Editing a minibinder against a CRISPR-associated protein from Bacillales

A phenylalanine in a loop is the most distinctive residue of this site on the target, a CRISPR-associated protein from Bacillales (possibly just one domain of it). Around it lie more loop residues and stretches of strand. The structures here are computed, and so is every change in binding; nothing has been measured.

Target sequence: MKPLKITAELLDGRVNSADGLFNLDSLIAYAWMKENEPDRLYNGDIMRDGLIEPDLPLEWREDHWAASSGFYIQVSESIEYWHRHLNGDRAERYVDFNGKRGTINTKSGEYKAYRMPQTIRVIPSIEFYAMGDPIEIDRLLTKYITNIGKKSSQGYGHIKSWTIRPVEEDWTEKGPYGIMRPTPFNGELPNKEVYQVRSYGLKPPYWLKDNQSICLIPNVRRDYLVKSAITDQI

Starting binder: DKEKKRILKKLLKKAEKVNNEKDFIKVMKEALPILKEFDKDAYEVMKNNFSDYQKYGDGFTSQSKDIIKILIKVLKYQIKQ

Predicted complex (target, then binder):
């Protein structure tokens, strides 16, 4: 197990994600399941087993894998509408090419019932940190993880390449951006930096309520953190 | 100080009894000015969560239950200080 920096370079950078939160251990767990337990993944059995302890190439800690959230600079954001139609009719997507968030009124008229707003984020690359086996992580991610975010069948979030390299520091818990992964909230806000606090997963599957706790959420947008995370570098 | 803890303990008892939307809204409206005085960082967290509820929320759901859980954790922490 080595301290690692793991970078996803995106093909066109267009990622479909409502909250912009990406979890490295979830990606690796998906790849592991696709390789070792594909029938369970297809049937959703990883959810029903609850006690599956996949042999991930990550260091295990008391309640989580040593893997960070994904950190990135977001170039732009837009709302695109995905329509459900019986006959295959499609509305053209609306994209903000100027780096400003696209706006379409979703509260009025005939679009409210048919329009499924999708937040499209332009993200050239995403960085993650891990304590793990670099050879196995590279193999699993490269072979099985070709897209990130929602609607991969529509071409969103296509990953051009994965890069895994050893680094000096273990930034899986705390690092240059403050809190580096979802962390259980005990009522203490440890610095003056604003953190989102919400219910969130600590390990895959993140949607499973038994894996969820009230958490501090890392500030994953590096474009917001240009002036540095002051509190946890000491 | 003892007056701060008394105020926070009274609010905590109210928060622990919340089981419907009317009481949730009432407790949140009472909590925000108290937190603004005693814990500005917690005030911002609770204000942001309550604003999201007021904008998109409907009823006493998992969202509002999570917000009350966060408030309870904040109050317990501050009372122990």
């Amino acid at each position: 197990m080595k301290p690692l920096k793991i970078t996803a370079e995106l093909l066109d950078g267009r990622v479909n994600s409502a909250d912009g939160l990406f979890n490295l251990d979830s990606l690796i767990a998906y790849a592991w399941m696709k390789e070792n337990e594909p029938d369970r993944l297809y049937n959703g059995d990883i959810m029903r087993d609850g006690l599956i302890e996949p042999d991930l190439p990550l260091e295990w800690r008391e309640d989580h894998w040593a893997a960070s959230s994904g950190f990135y600079i977001q170039v732009s954001e837009s709302i695109e509408y995905w329509h459900r139609h019986l006959n295959g009719d499609r509305a053209e997507r609306y994209v903000d090419f100027n780096g400003k968030r696209g706006t379409i009124n979703t509260k009025s008229g005939e679009y409210k019932a048919y329009r499924m707003p999708q937040t499209i984020r332009v993200i050239p690359s995403i960085e993650f940190y891990a304590m793990g086996d670099p050879i196995e992580i590279d193999r699993l991610l490269t072979k099985y993880i070709t897209n990130i975010g929602k609607k991969s069948s529509q071409g969103y979030g296509h990953i051009k390449s994965w890069t895994i390299r050893p680094v000096e520091e273990d930034w899986t818990e705390k690092g240059p951006y403050g809190i580096m992964r979802p962390t259980p909230f005990n009522g203490e806000l440890p610095n003056k930096e604003v953190y989102q606090v919400r219910s969130y997963g600590l390990k895959p599957p993140y949607w499973l309520k038994d894996n969820q706790s009230i958490c501090l959420i890392p500030n994953v947008r590096r474009d917001y953190l240009v002036k540095s995370a002051i509190t946890d570098q000491i | 100080d003892k007056e701060k803890k008394r105020i926070l303990k009274k609010l905590l008892k109210k928060a622990e009894k919340v089981n419907n939307e009317k009481d949730f809204i009432k407790v949140m409206k009472e909590a925000l000015p108290i937190l603004k005085e005693f814990d500005k960082d917690a005030y911002e967290v609770m204000k942001n969560n309550f604003s999201d509820y007021q904008k998109y929320g409907d009823g006493f759901t998992s969202q509002s239950k999570d917000i009350i859980k966060i408030l309870i954790k904040v109050l317990k922490y501050q009372i122990k200080q």

The binder has 81 residues, so any higher number belongs to the target. At the start, its helix 3 rests Asp41 and Val45 against the target's Leu189, while Val45 also meets Val197 and Asn49 hydrogen-bonds to the Val197 backbone. On helix 4, Asp66, Ile70 and Lys73 gather around the target's Ile214, with Ile70 also reaching Val197. Lys73 and Val74 touch Phe185, and Tyr77 lies along Gly187 and Glu188. Each candidate is made from, and compared with, the best design so far, called the reference.

1. The Lys69Leu variant is predicted to bind much less tightly than the reference. Lys69, on helix 4, has no lasting contact with the target, yet with leucine there the binder can no longer be placed reliably. The contacts don't explain the loss, and the edit is dropped.

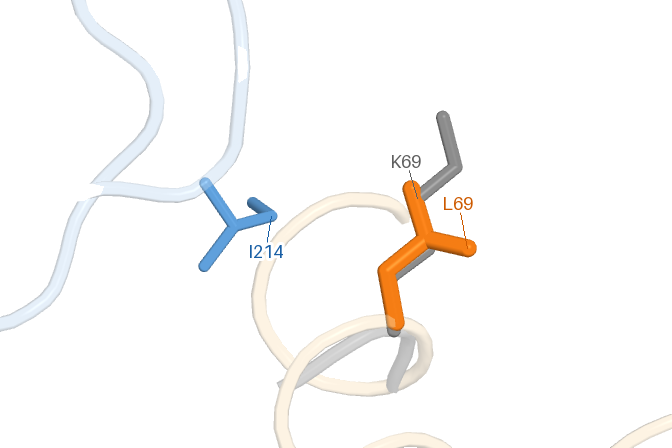
Lys69Leu near the target's Ile214, with the old side chain in gray, the new one in orange and target residues in blue. Here and below, any dashes link polar atoms that lie close in one sampled model; the text goes by what most predictions agree on, which may be fewer bonds.

2. Val45Trp is predicted to be affinity-reducing. The small, branched valine on helix 3 nestles against the target's Leu189 and Val197, whereas the tryptophan variant has no dependable binding arrangement. An indole ring is hydrophobic too, but probably too bulky for this spot. Valine stays.

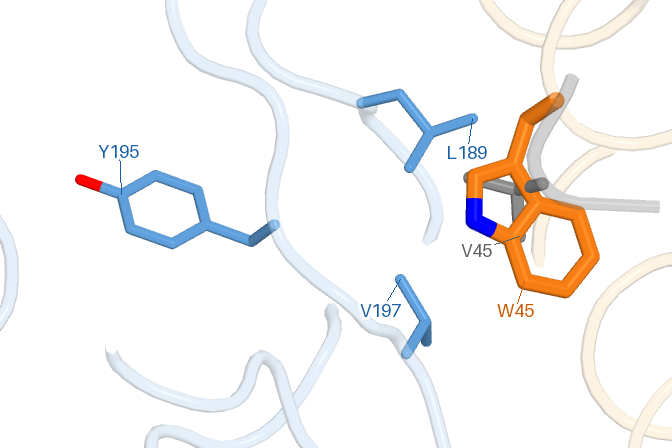
Val45Trp with the target's Leu189, Tyr195 and Val197.

3. Given Ala42Gly + Lys73Val, the binder is expected to bind about as well as before. On helix 3, glycine gives up alanine's faint contact with the target's Leu189. On helix 4, valine keeps Phe185 and picks up Asn186 but loses Ile214, while the binder's Asp66 shifts from Ile214 to Ser199. Gains and losses may cancel, and neither edit is kept.

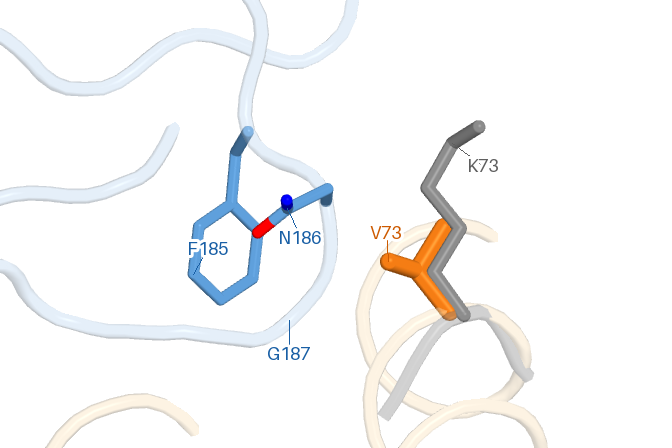
Lys73Val with the target's Phe185, Asn186 and Gly187, the old binder laid onto the new pose.

4. The Asn49Leu variant should, by prediction, bind far more weakly. Asn49 on helix 3 hydrogen-bonds to the backbone of the target's strand at Val197. Leucine is similar in size but cannot make that bond, which plausibly explains why no convincing complex emerges. Asparagine stays.

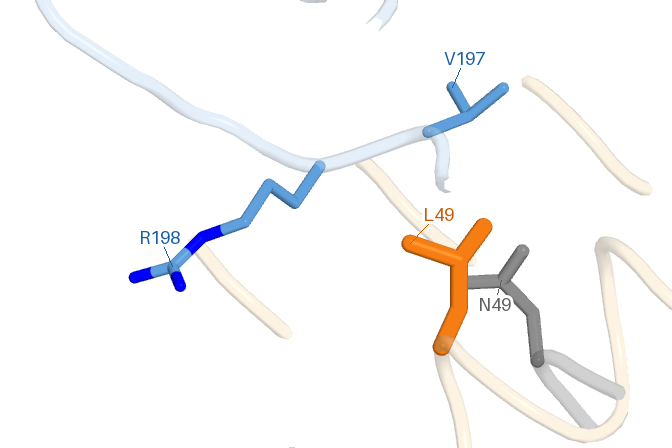
Asn49Leu with the target's Val197 and Arg198.

5. For Val74Ala, the predicted effect is strongly affinity-reducing. Val74 on helix 4 sits against the target's Phe185, and with alanine the binder's placement becomes uncertain. Removing two methyl groups probably leaves the aromatic ring poorly covered. The edit is discarded.

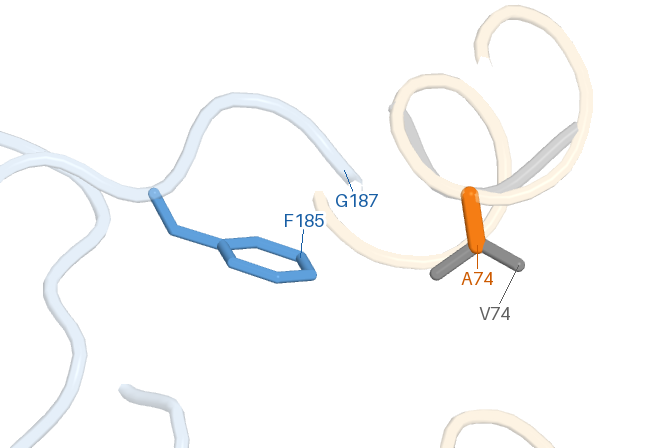
Val74Ala with the target's Phe185 and Gly187, the variant laid onto the earlier pose.

6. If the binder receives Lys73Trp + Tyr77Arg, it is expected to bind much worse. These helix 4 positions normally cover the target's Phe185 and Ile214 (Lys73) and Gly187 and Glu188 (Tyr77), and the variant yields no trustworthy complex. Tryptophan may crowd the site, or arginine may be a poor substitute for a flat ring against the loop. The effects cannot be separated, and both edits go.

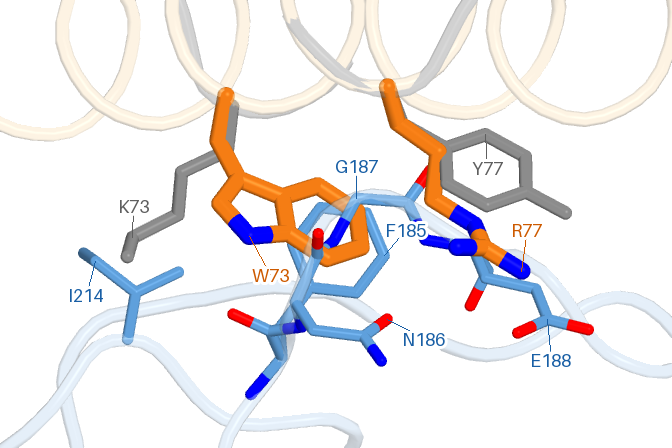
Lys73Trp + Tyr77Arg with the target's Phe185, Asn186, Gly187, Glu188 and Ile214, the variant laid onto the earlier pose.

7. The Ala42Lys + Ile70Met variant is predicted to hold the target far less tightly. Ala42 only grazes the target's Leu189, while Ile70 on helix 4 bridges Val197 and Ile214. The variant has no reliable placement. A new charge beside leucine or a reshaped hydrophobic contact could be responsible, and the pair is dropped.

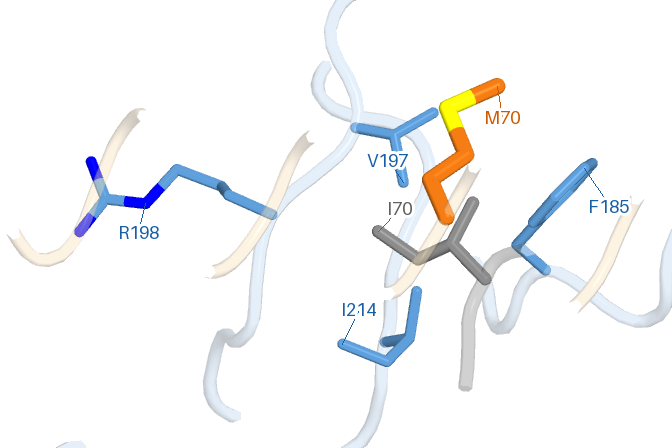
Ile70Met with the target's Phe185, Val197, Arg198 and Ile214.

8. Ile70Met alone is computed to be strongly affinity-reducing, again without a dependable complex. It is therefore enough to account for the previous result, which leaves Ala42Lys unjudged. The target's Val197 and Ile214 seem to suit a compact, branched partner better than a long, flexible one. Isoleucine stays.

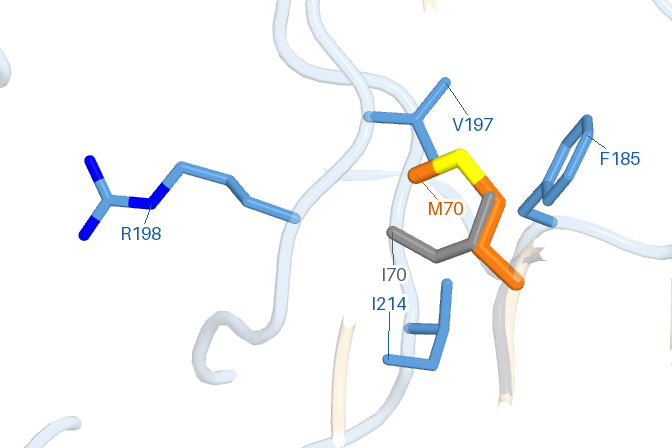
Ile70Met with the target's Phe185, Val197, Arg198 and Ile214, the variant laid onto the earlier pose.

9. With Asp66Asn + Lys73Arg, binding is expected to be much worse. Both original helix 4 residues touch the target's Ile214, and Lys73 also meets Phe185. The edits look conservative, but they leave the binder's position unresolved. Arginine's broad, charged tip may sit badly on this nonpolar surface, although losing the aspartate's charge could also matter. Neither is kept.

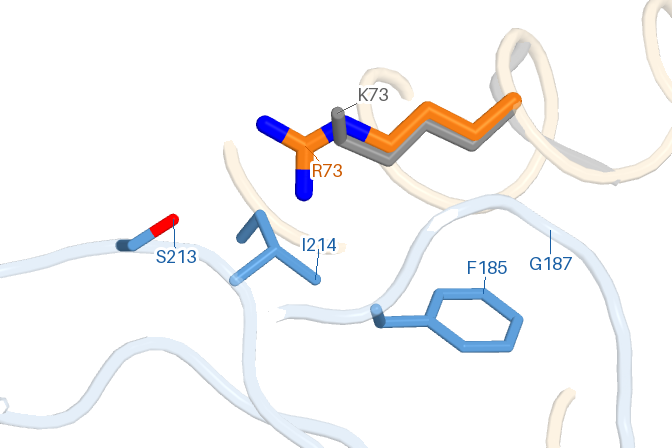
Lys73Arg with the target's Phe185, Gly187, Ser213 and Ile214, the variant laid onto the earlier pose.

10. The Lys73Ile variant is predicted to bind more tightly than the reference. Isoleucine keeps the target's Phe185 and Ile214 and adds Asn186, and the binder's Lys69 takes over from Asp66 against Ile214. The likely advantage is an uncharged side chain on a nonpolar patch, with the reach to Ile214 that valine lacks in candidate 3. This becomes the reference.

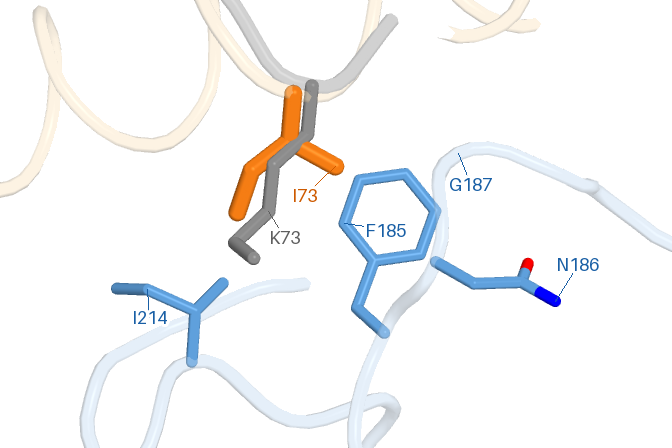
Lys73Ile with the target's Phe185, Asn186, Gly187 and Ile214.

11. Ala42Tyr + Lys65Arg is predicted to be strongly affinity-enhancing. Where alanine only brushes the target's Leu189, tyrosine lies against both Leu189 and Gly187 and hydrogen-bonds to the Gly187 backbone. The binder's Asp41 loosens its contact with Leu189. Position 65, on helix 4, makes no consistent contact as either residue. The tyrosine is thus the likelier cause, though it is not tested alone. Both edits are carried forward.

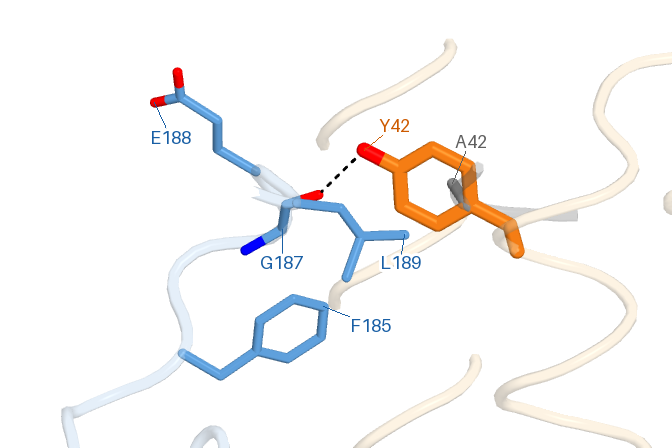
Ala42Tyr with the target's Phe185, Gly187, Glu188 and Leu189.

12. If Asp41Ser + Val74Ile is added, the binder is expected to bind better. Asp41 now only skims the target's Leu189 and Lys192, whereas serine hydrogen-bonds to the Lys192 backbone. Ile74 meets Phe185 as valine does, and its extra carbon may cover the ring more fully. Either edit could supply the gain, and both join the reference.

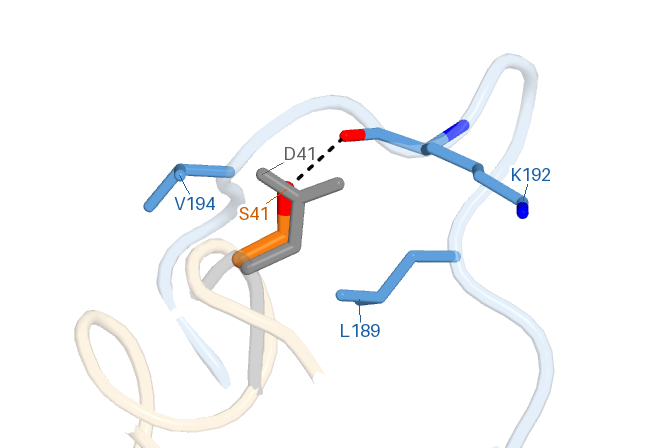
Asp41Ser with the target's Leu189, Lys192 and Val194.

13. The Glu44Tyr + Asp66Ala variant has about the same predicted affinity as the reference. On helix 3, tyrosine simply replaces glutamate against the target's Val194. Asp66, which is back against Ile214 in the current reference, gives way to an alanine that only brushes Ile214 and Ser199. Both positions seem tolerant, unless opposing effects cancel. The reference is unchanged.

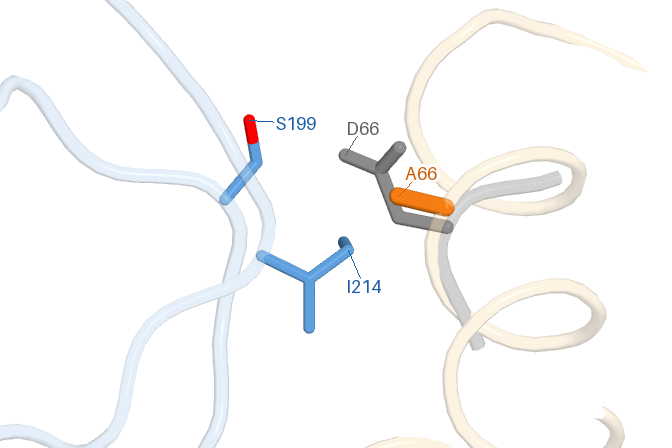
Asp66Ala with the target's Ser199 and Ile214.

14. Val45Arg comes out as affinity-reducing in the prediction. Arginine keeps the target's Leu189 and Val197 and even hydrogen-bonds to the Tyr195 backbone. However, the binder loses the bonds from Ser41 to Lys192 and from Asn49 to Val197, along with Glu44's contact with Val194. As with tryptophan, size is the probable problem, here disturbing neighbors along helix 3. Valine stays.

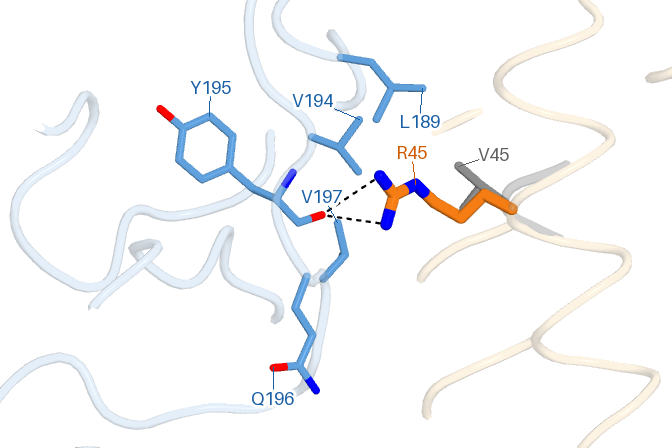
Val45Arg with the target's Leu189, Val194, Tyr195, Gln196 and Val197, the old binder laid onto the new pose.

15. Given Ser41Ala + Lys55Gln, the binder is expected to bind much as it does already. Alanine loses the bond to the target's Lys192 backbone and lightly touches Leu189, Lys192 and Val194. Position 55, on helix 3, has no lasting contact either way. The serine's bond therefore seems dispensable, hinting that candidate 12 benefits from removing aspartate or from Ile74. Neither edit is adopted.

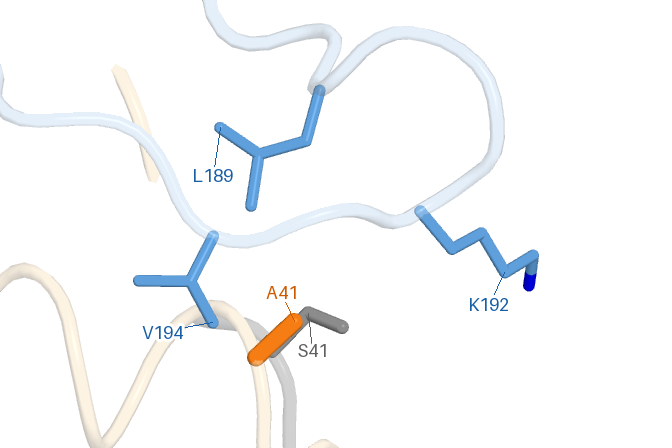
Ser41Ala with the target's Leu189, Lys192 and Val194.

16. The Asn49Phe variant is predicted to bind less tightly. Phenylalanine cannot bond to the target's Val197 backbone and hardly reaches that residue. The binder's Ser41 loses its bond to Lys192, Glu44 leaves Val194 and Val45 leaves Val197. A new bond from Asp66 to the Ser199 backbone evidently does not compensate. Together with leucine, this suggests that position 49 needs a polar group, and asparagine stays.

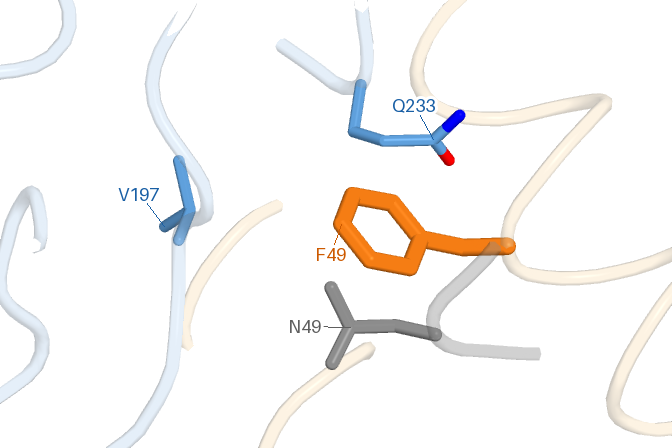
Asn49Phe with the target's Val197 and Gln233.

The best design overall is candidate 12, which carries Asp41Ser + Ala42Tyr + Lys65Arg + Lys73Ile + Val74Ile. It is predicted to bind far better than the starting design, and its interface is modelled with confidence.

Final binder: DKEKKRILKKLLKKAEKVNNEKDFIKVMKEALPILKEFDKSYYEVMKNNFSDYQKYGDGFTSQSRDIIKILIIILKYQIKQ

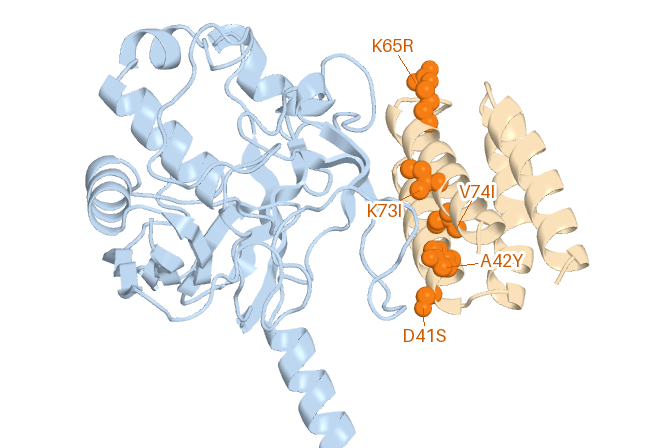
The whole final complex, with the target in pale blue, the binder in pale orange and side chains that differ from the start as orange spheres.

For this target, the predictions favor branched hydrophobic side chains over Phe185, Val197 and Ile214, supplied by the binder's Ile70, Ile73 and either valine or isoleucine at 74. They favor a compact valine at 45, against the target's Leu189 and Val197, and an asparagine at 49 to bond with the strand backbone. Along the target's loop from Gly187 to Leu189, the preferred design places Tyr42, whose ring and hydroxyl offer both packing and hydrogen bonding, and retains Tyr77, though neither is tested alone. Binder position 41 appears content with a small, uncharged residue, and 44 and 66 seem to allow some freedom.

The predictions argue against bulk at binder position 45, nonpolar replacements at 49, methionine at 70, alanine at 74 and, for no clear reason, leucine at 69. Tryptophan and arginine at 73 are suspect, but only on evidence from paired edits. Above all, an added hydrogen bond is unlikely to help if it costs the contacts around it.